The target is a phage protein with this sequence: MKSYTQFLNEAVLNEASSTEIQAVAKAAIAAGKYSYKDASDESRFQFARDMKAEGFTGNAVSMAWKSLVATGAAFAKASGKPAPKADPKATQEKNIVKGIISKYEAILKELLVIKTEGQKLARAYSFKDNPHAHSLEYVEDIQKIIKDRIWSAKQIK

The starting minibinder is: SPSEREVAEEFHRRMKTAKEFLASGENDGAALDVIHEVRVEYLAFKRGATPEEVAEDLRRRARAQ

This is the structural model for those sequences.
Amino acid sequence: MKSYTQFLNEAVLNEASSTEIQAVAKAAIAAGKYSYKDASDESRFQFARDMKAEGFTGNAVSMAWKSLVATGAAFAKASGKPAPKADPKATQEKNIVKGIISKYEAILKELLVIKTEGQKLARAYSFKDNPHAHSLEYVEDIQKIIKDRIWSAKQIK
Amino acid sequence: SPSEREVAEEFHRRMKTAKEFLASGENDGAALDVIHEVRVEYLAFKRGATPEEVAEDLRRRARAQ
């Protein structure tokens, strides 16, 4: 099992700015190594896997995907010519650790607000077959996973 | 326009897939972004608001804690 120190070191070594990840992704798409047909969840998750194979993880990967989709570069055709890799300057170690924990905490707060709002909406329905019940189940499951990730992240002395 | 049941079933499908990706640990940031976006879209439908209005409200409520 990885220690928290190993977890942070791996995240820091692979964490990079969105700009660097975009450049690596554009080069790989141009070379025909990766392709994405649309902005679906499935394409976003495949992009995250592909960037992990390039050595990138963390929130910057998701930021890069959103930027590539917004410009249309995510869906570019292969040119057959490999492009140079981006400048390897990476986000500083301490900022990466703070950013990961802060993103978990922000989403956990959002989930709490949405759970409360969803409960109010579910209570507004008088029928037993309430279509909102399933949506709330997954909110609670996700909260548990995130709390476990925050707890693990905070075990570093 | 889609029924409430259809919207709730699509929300359920997307949340389940995002939960599975989050649980995999491959990239929590990507999973969390999908989770945020799906919930914003769902609440926008329920409130009759734009996704941007809902996202701003969620940020405001989170800061007020």

Every structure and every effect on binding described here is computed, not measured.

Is N27D predicted to be affinity-enhancing, affinity-reducing or neutral? Affinity-reducing, so the starting design remains our reference, the best so far. Asn27, in a binder loop, rests against target Ala48 and hydrogen-bonds to the backbone of Gly58. Aspartate keeps Ala48 and adds Thr57 but loses that bond, plausibly because it lacks asparagine's hydrogen-bond donor.

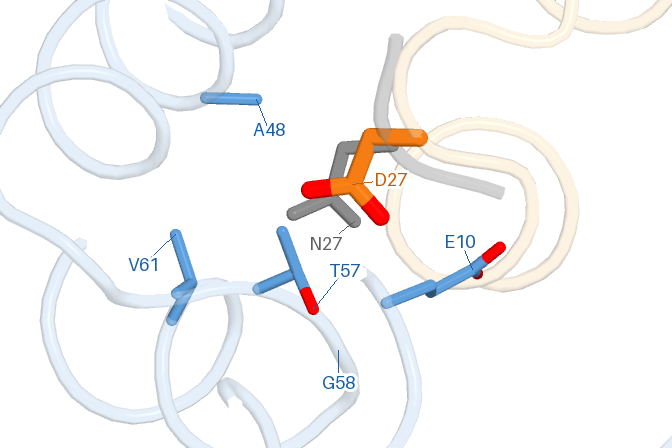
N27D near target Ala48, Thr57 and Gly58, with the old side chain gray, the new one orange and target residues blue. Dashes in these pictures mark polar contacts in a single prediction; the description keeps to bonds found in a majority of the models.

What do H36R and A55R together do to predicted affinity? They reduce it. In the binder's second helix, His36 hydrogen-bonds to target Glu110. Arginine makes this a salt bridge but brings its positive charge close to target Lys103. The pose shifts, and the first helix loses contacts with target Asp41, Phe45 and Ser135. Binder position 55, in the third helix, has no steady contact either way, though that does not clear it of blame.

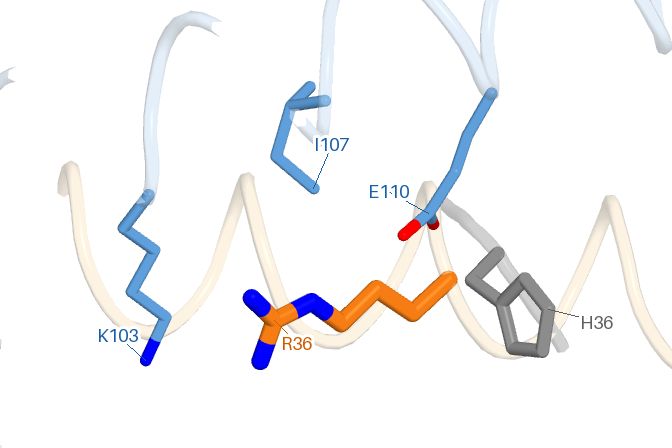
H36R beside target Lys103, Ile107 and Glu110.

Do H12L and A23W compromise recognition of the target? Yes, predicted recognition suffers. Both sit in the binder's first helix. Leu12 still lies against target His134 and Tyr138 but cannot make histidine's hydrogen bond to the tyrosine. Trp23 keeps a backbone bond to target Arg149 and reaches Ile145. Meanwhile, binder Leu32 loses target Lys103, Tyr104 and Ile146. The bulky tryptophan may disturb that packing, but the pair leaves the cause open.

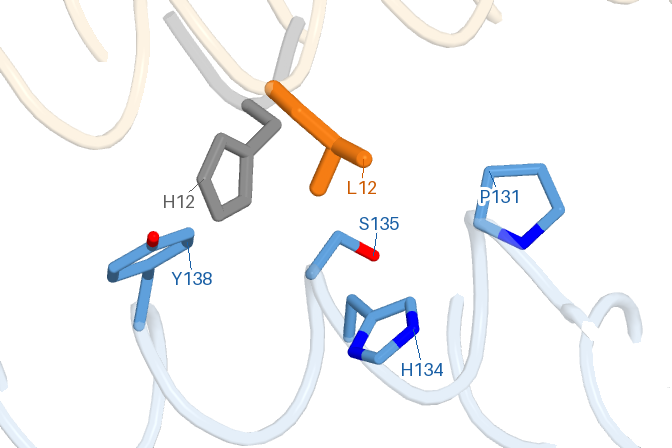
H12L among target Pro131, His134, Ser135 and Tyr138.

Does F21D cost us anything in binding? Yes, the predicted loss is large. Phe21, in the binder's first helix, nestles against target Phe45, Ala48 and Arg49. The mutant cannot be placed on the target with confidence, so its contacts are unknown. A small charged group is probably a poor substitute for a ring covering a largely nonpolar patch.

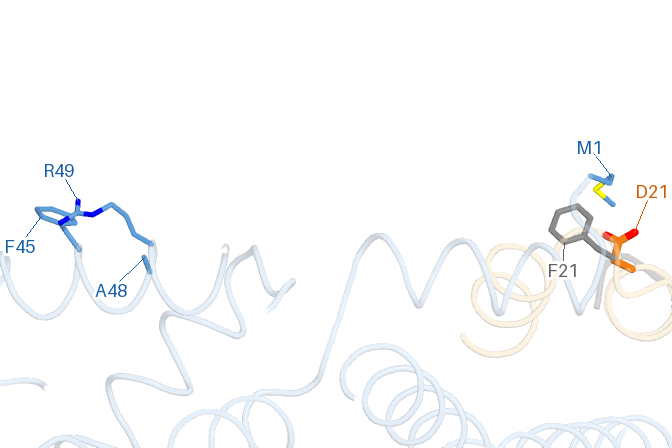
F21D with target Phe45, Ala48 and Arg49.

Is the I35Q mutant predicted to be a stronger binder than the reference, or a weaker one? A much weaker one. Ile35, in the binder's second helix, touches target Ile142, and with glutamine no reliable binding arrangement emerges. The likely problem is burying a polar amide against a hydrocarbon side chain that offers no hydrogen bonds.

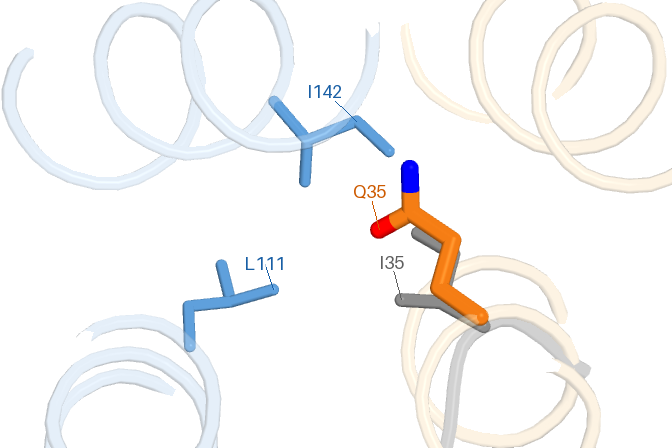
I35Q laid onto the reference's pose, near target Leu111 and Ile142.

How should we classify the mutant carrying M15I and E26D? As affinity-enhancing in the prediction, and it becomes the reference. In the binder's first helix, Met15 only grazes the target, whereas isoleucine settles against target Tyr138. In the loop, the shorter Asp26 trades glutamate's salt bridge to target Arg49 for one to Lys52. Binder Ala30 also gains contact with target Arg44 and Phe45. Either the firmer packing or the new charge pairing could be responsible.

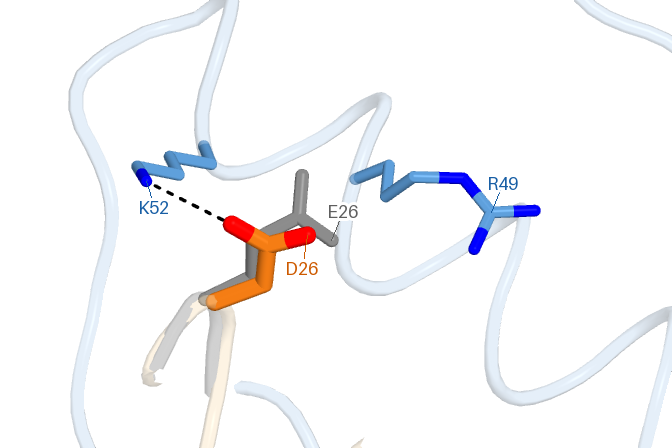
E26D beside target Arg49 and Lys52.

What happens to predicted affinity with H12M and K19F? It falls sharply, and the mutant's placement is uncertain. In the reference's first helix, His12 touches target His134 and Tyr138, while Lys19 lies along Tyr138 and Ile142 and forms a salt bridge with target Asp141. Phenylalanine cannot supply that charge, which may matter, although the methionine could also contribute.

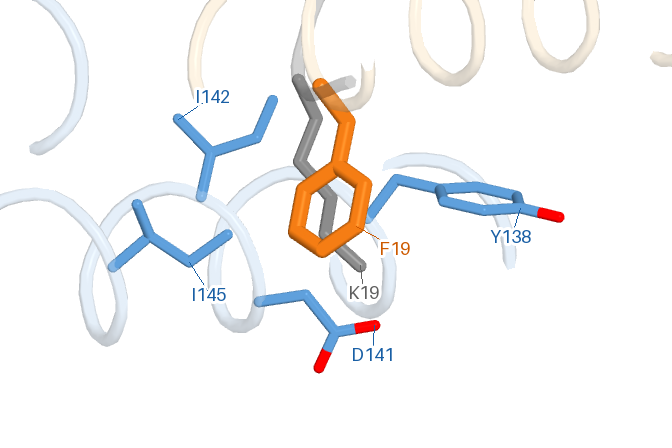
K19F among target Tyr138, Asp141, Ile142 and Ile145.

Is recognition compromised by E37D and L58P? Yes, severely, according to the prediction. In the binder's second helix, Asp37 preserves glutamate's salt bridge to target Arg44. In the third, Leu58 only brushes target Val113, and proline has no lasting contact. Packing on target Tyr104 and Ile146 also thins. Proline tends to break helices, so damage to the binder's own fold is a reasonable guess.

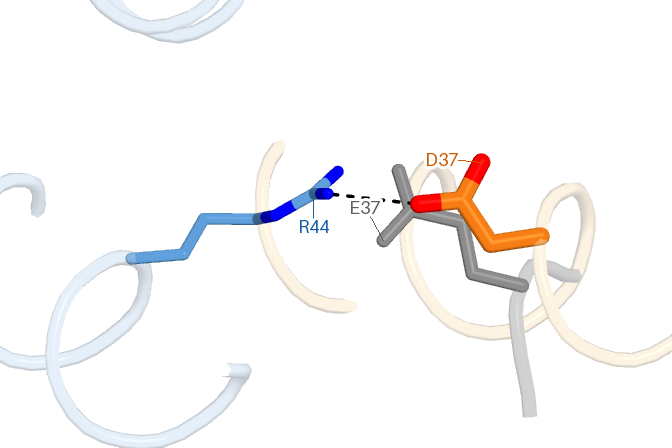
E37D next to target Arg44.

Is there a binding cost to R39I? No, it gains predicted binding and joins the reference. Arg39, in the binder's second helix, touches target Ile114, while isoleucine fits against Glu110, Leu111 and Ile114. Binder Phe11 also picks up target Val139. This mutation comes alone, so it earns the credit. The site appears to prefer a compact hydrophobic side chain to a long charged one, despite the nearby glutamate.

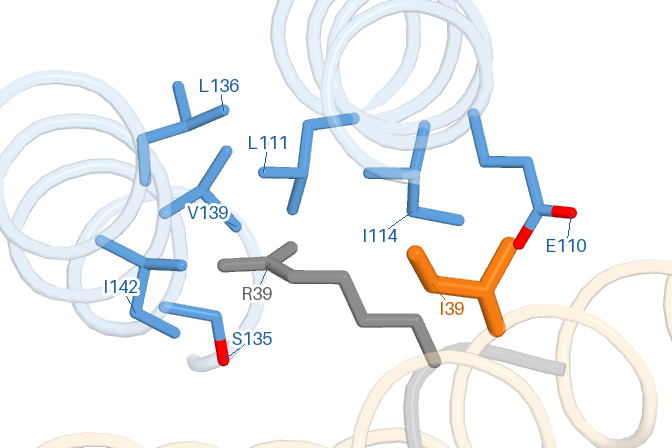
R39I with target Glu110, Leu111, Ile114 and their neighbors.

Do F21W and G25E make a stronger or a weaker predicted binder? A weaker one. Binder Trp21 covers the same target residues as phenylalanine: Phe45, Ala48 and Arg49. In the loop, Gly25 hardly reaches target Arg149, while Glu25 forms a salt bridge with Lys52. But binder Asp26 loses its own bridge to that lysine and its contact with Arg49, so the new pairing may merely displace an existing one.

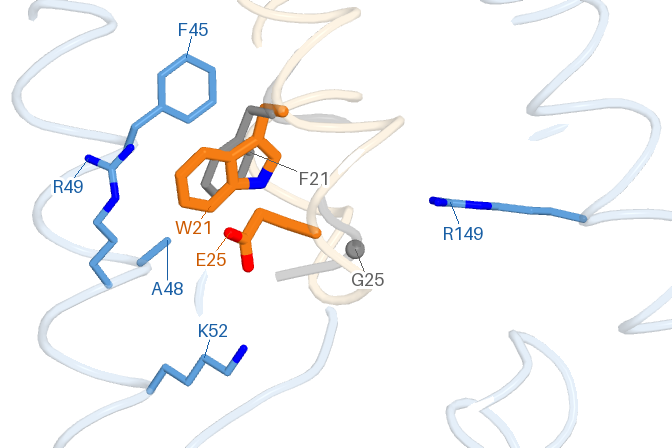
F21W and G25E near target Phe45, Ala48, Arg49, Lys52 and Arg149.

Do H36R and L58K count as enhancing, reducing or neutral for predicted affinity? Strongly reducing. Binder Arg36 retains histidine's contacts with target Ile107 and Glu110, with a salt bridge replacing the hydrogen bond. Lys58 gives up leucine's packing against target Glu110, and binder Ala62 and Gln65 let go of target Lys109. This suggests that the third helix sits less securely.

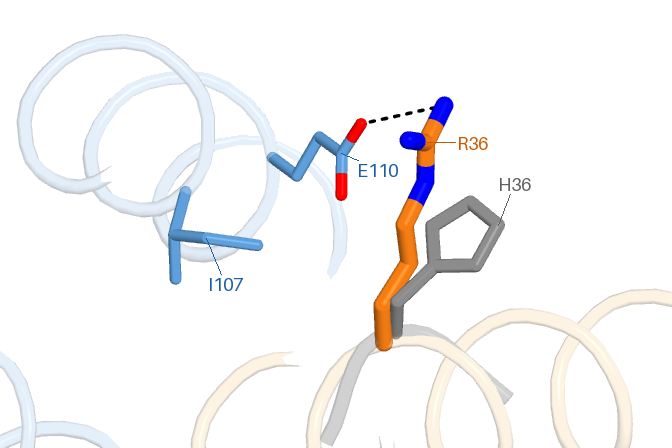
H36R alongside target Ile107 and Glu110.

What do E4S and D28Q do to affinity? They greatly reduce it in the prediction. Glu4, in the binder's first helix, skims target Leu121 and Tyr125, and serine makes no consistent contact. Asp28, in the second helix, hydrogen-bonds to target Tyr104 and forms a salt bridge with Arg149. Glutamine hydrogen-bonds to both but has no charge. The missing bridge is a plausible cause, along with binder Asn27 losing its bond to target Gly58.

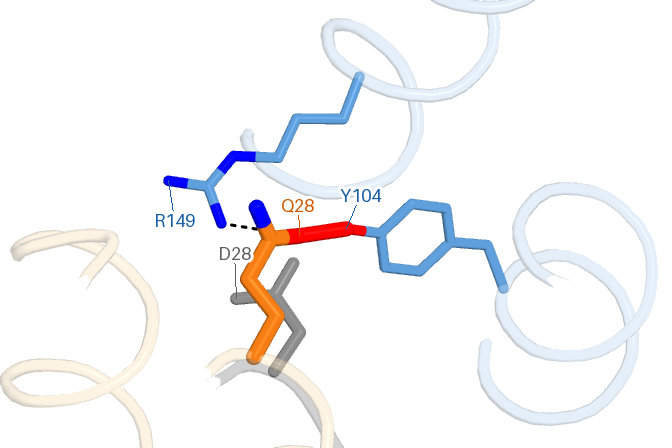
D28Q beside target Tyr104 and Arg149.

Do D33T and H36Y impair recognition? Yes, the computed loss is large. In the binder's second helix, Asp33 pairs with target Lys66 and Lys103 and hydrogen-bonds to Ser62. Threonine touches Ser62 and bonds to target Asn59, but both salt bridges disappear. Binder Tyr36 scarcely meets target Glu110, giving up histidine's hydrogen bond and its contact with Ile107. Both mutations remove polar interactions, so both may hurt.

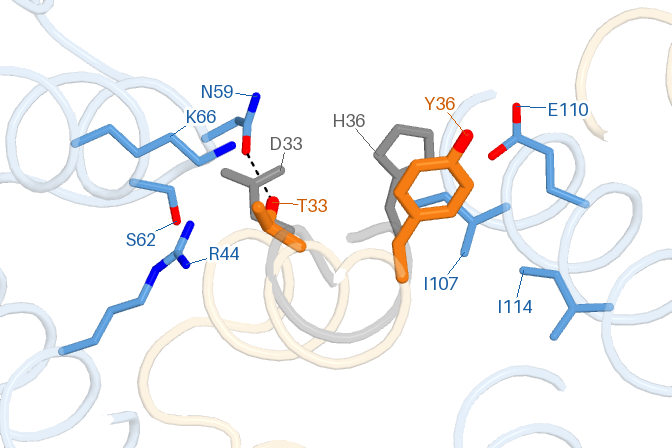
D33T and H36Y with target Asn59, Ser62, Lys66, Ile107 and Glu110.

Do we give up any binding with D28E and E37Y? Yes, a great deal of predicted binding. Binder Glu28 keeps aspartate's bonds to target Tyr104 and Arg149, though its packing moves from Tyr104 to Phe7. Tyr37 finds no steady partner, shedding glutamate's salt bridge to target Arg44 as well as an unfavorable approach to Asp41. Binder Phe21 also loses target Ala48 and Arg49. The longer acid, the lost bridge or both could be at fault.

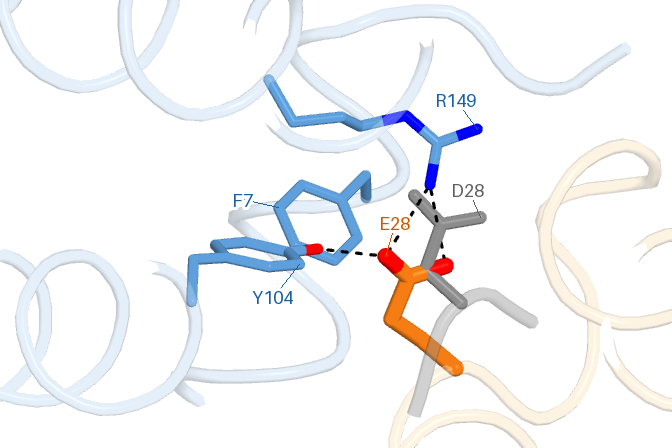
D28E near target Phe7, Tyr104 and Arg149.

Which better describes H36R alone, a stronger predicted binder than the reference or a weaker one? A weaker one. Binder Arg36 keeps target Ile107 and forms a salt bridge with Glu110, but loses histidine's packing against that glutamate. Close fit may matter more here than charge. The drop is smaller than with H36R and L58K on the same reference, which implicates L58K in the extra damage.

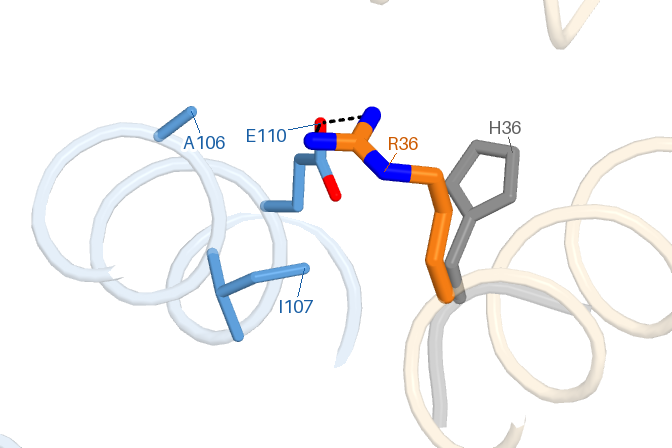
H36R with target Ala106, Ile107 and Glu110.

Is the combination of D28N and Y42F expected to enhance affinity, reduce it or leave it alone? To reduce it greatly. Binder Asn28 hydrogen-bonds to target Tyr104 and Arg149 but forfeits the salt bridge. Farther along the second helix, Phe42 keeps tyrosine's contacts with target Ile114 and Leu121 and adds His132. Since asparagine nearly matches aspartate in shape, lost charge is the leading suspect, though Y42F is not ruled out.

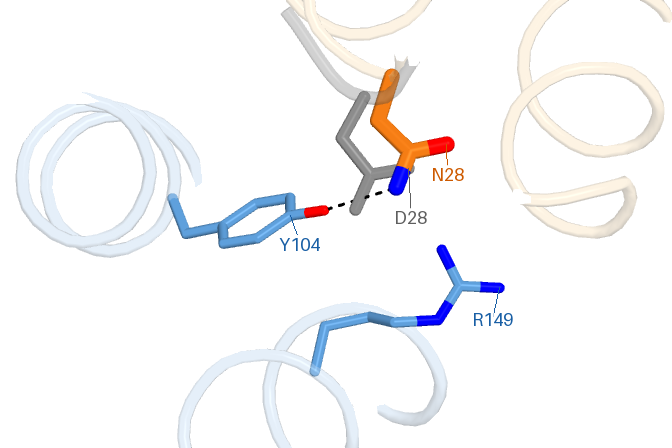
D28N next to target Tyr104 and Arg149.

How does predicted affinity respond to A8H and D33Y? It goes down. In the binder's first helix, His8 touches target His132 just as alanine does. Tyr33 spreads over target Leu8, Asn59, Ser62 and Met63, but surrenders aspartate's hydrogen bond to Ser62 and its bridges to Lys66 and Lys103. The added packing seems insufficient to replace those interactions.

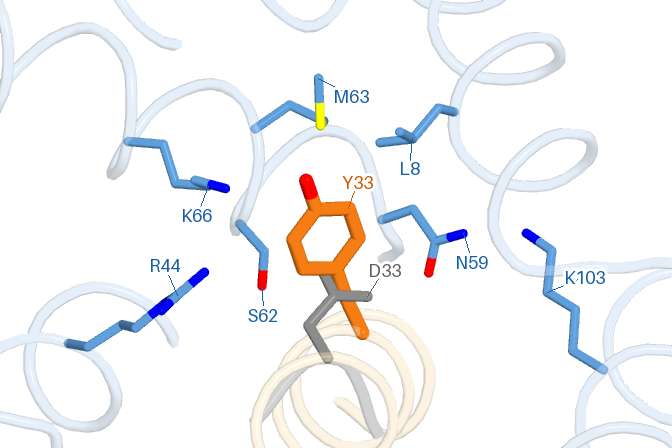
D33Y among target Leu8, Asn59, Ser62, Met63, Lys66 and Lys103.

Do H12L and A30V compromise recognition of the target? No, predicted recognition improves, and both are kept. Binder Leu12 holds histidine's contacts with target His134 and Tyr138 and adds Pro131 and Ser135. In the second helix, Ala30 makes only glancing contact, whereas valine presses against target Phe45, Ala48, Val61 and Ser62, apparently filling spare room. H12L also appears in the losing pair with A23W, so its own contribution remains unclear.

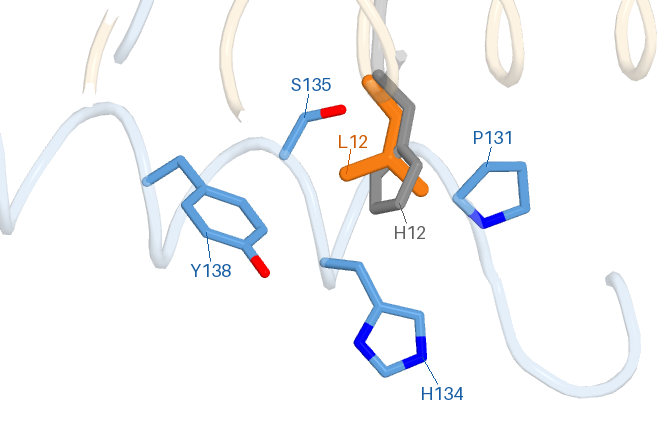
H12L beside target Pro131, His134, Ser135 and Tyr138.

That mutant is the best design overall. It carries H12L, M15I, E26D, A30V and R39I, has a confidently modelled interface, and is predicted to bind far better than the start. Its sequence is: SPSEREVAEEFLRRIKTAKEFLASGDNDGVALDVIHEVIVEYLAFKRGATPEEVAEDLRRRARAQ

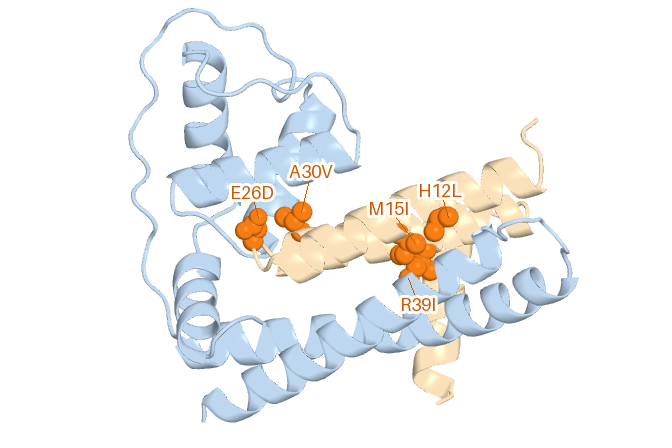
The final complex, with the target pale blue, the binder pale orange and side chains that differ from the start as orange spheres.

So what does this target want from a binder? The predictions favor well-fitted hydrophobic side chains along the first two helices. The clearest cases are binder Phe21 on target Phe45 and Ala48, binder Ile35 on target Ile142, and binder Ile39 on target Leu111 and Ile114. The binder's Leu12, Ile15 and Val30 fit the same theme, although each arrives with a second mutation.

Around that packing, the predictions favor acidic binder residues facing the target's positive charges: Asp26 for Arg49 and Lys52, Asp28 for Arg149, Asp33 for Lys66 and Lys103, and Glu37 for Arg44. This evidence comes from paired mutations, so it is less direct. Single mutations support keeping binder Asn27 for its bond to the target backbone, and His36 against target Glu110.

The changes to avoid are aspartate at binder position 21 or 27, glutamine at 35, arginine at 36, and probably proline or lysine at 58 and replacements for Asp28 or Asp33. A new salt bridge or a larger ring is no guarantee of better predicted binding, so check what each one displaces.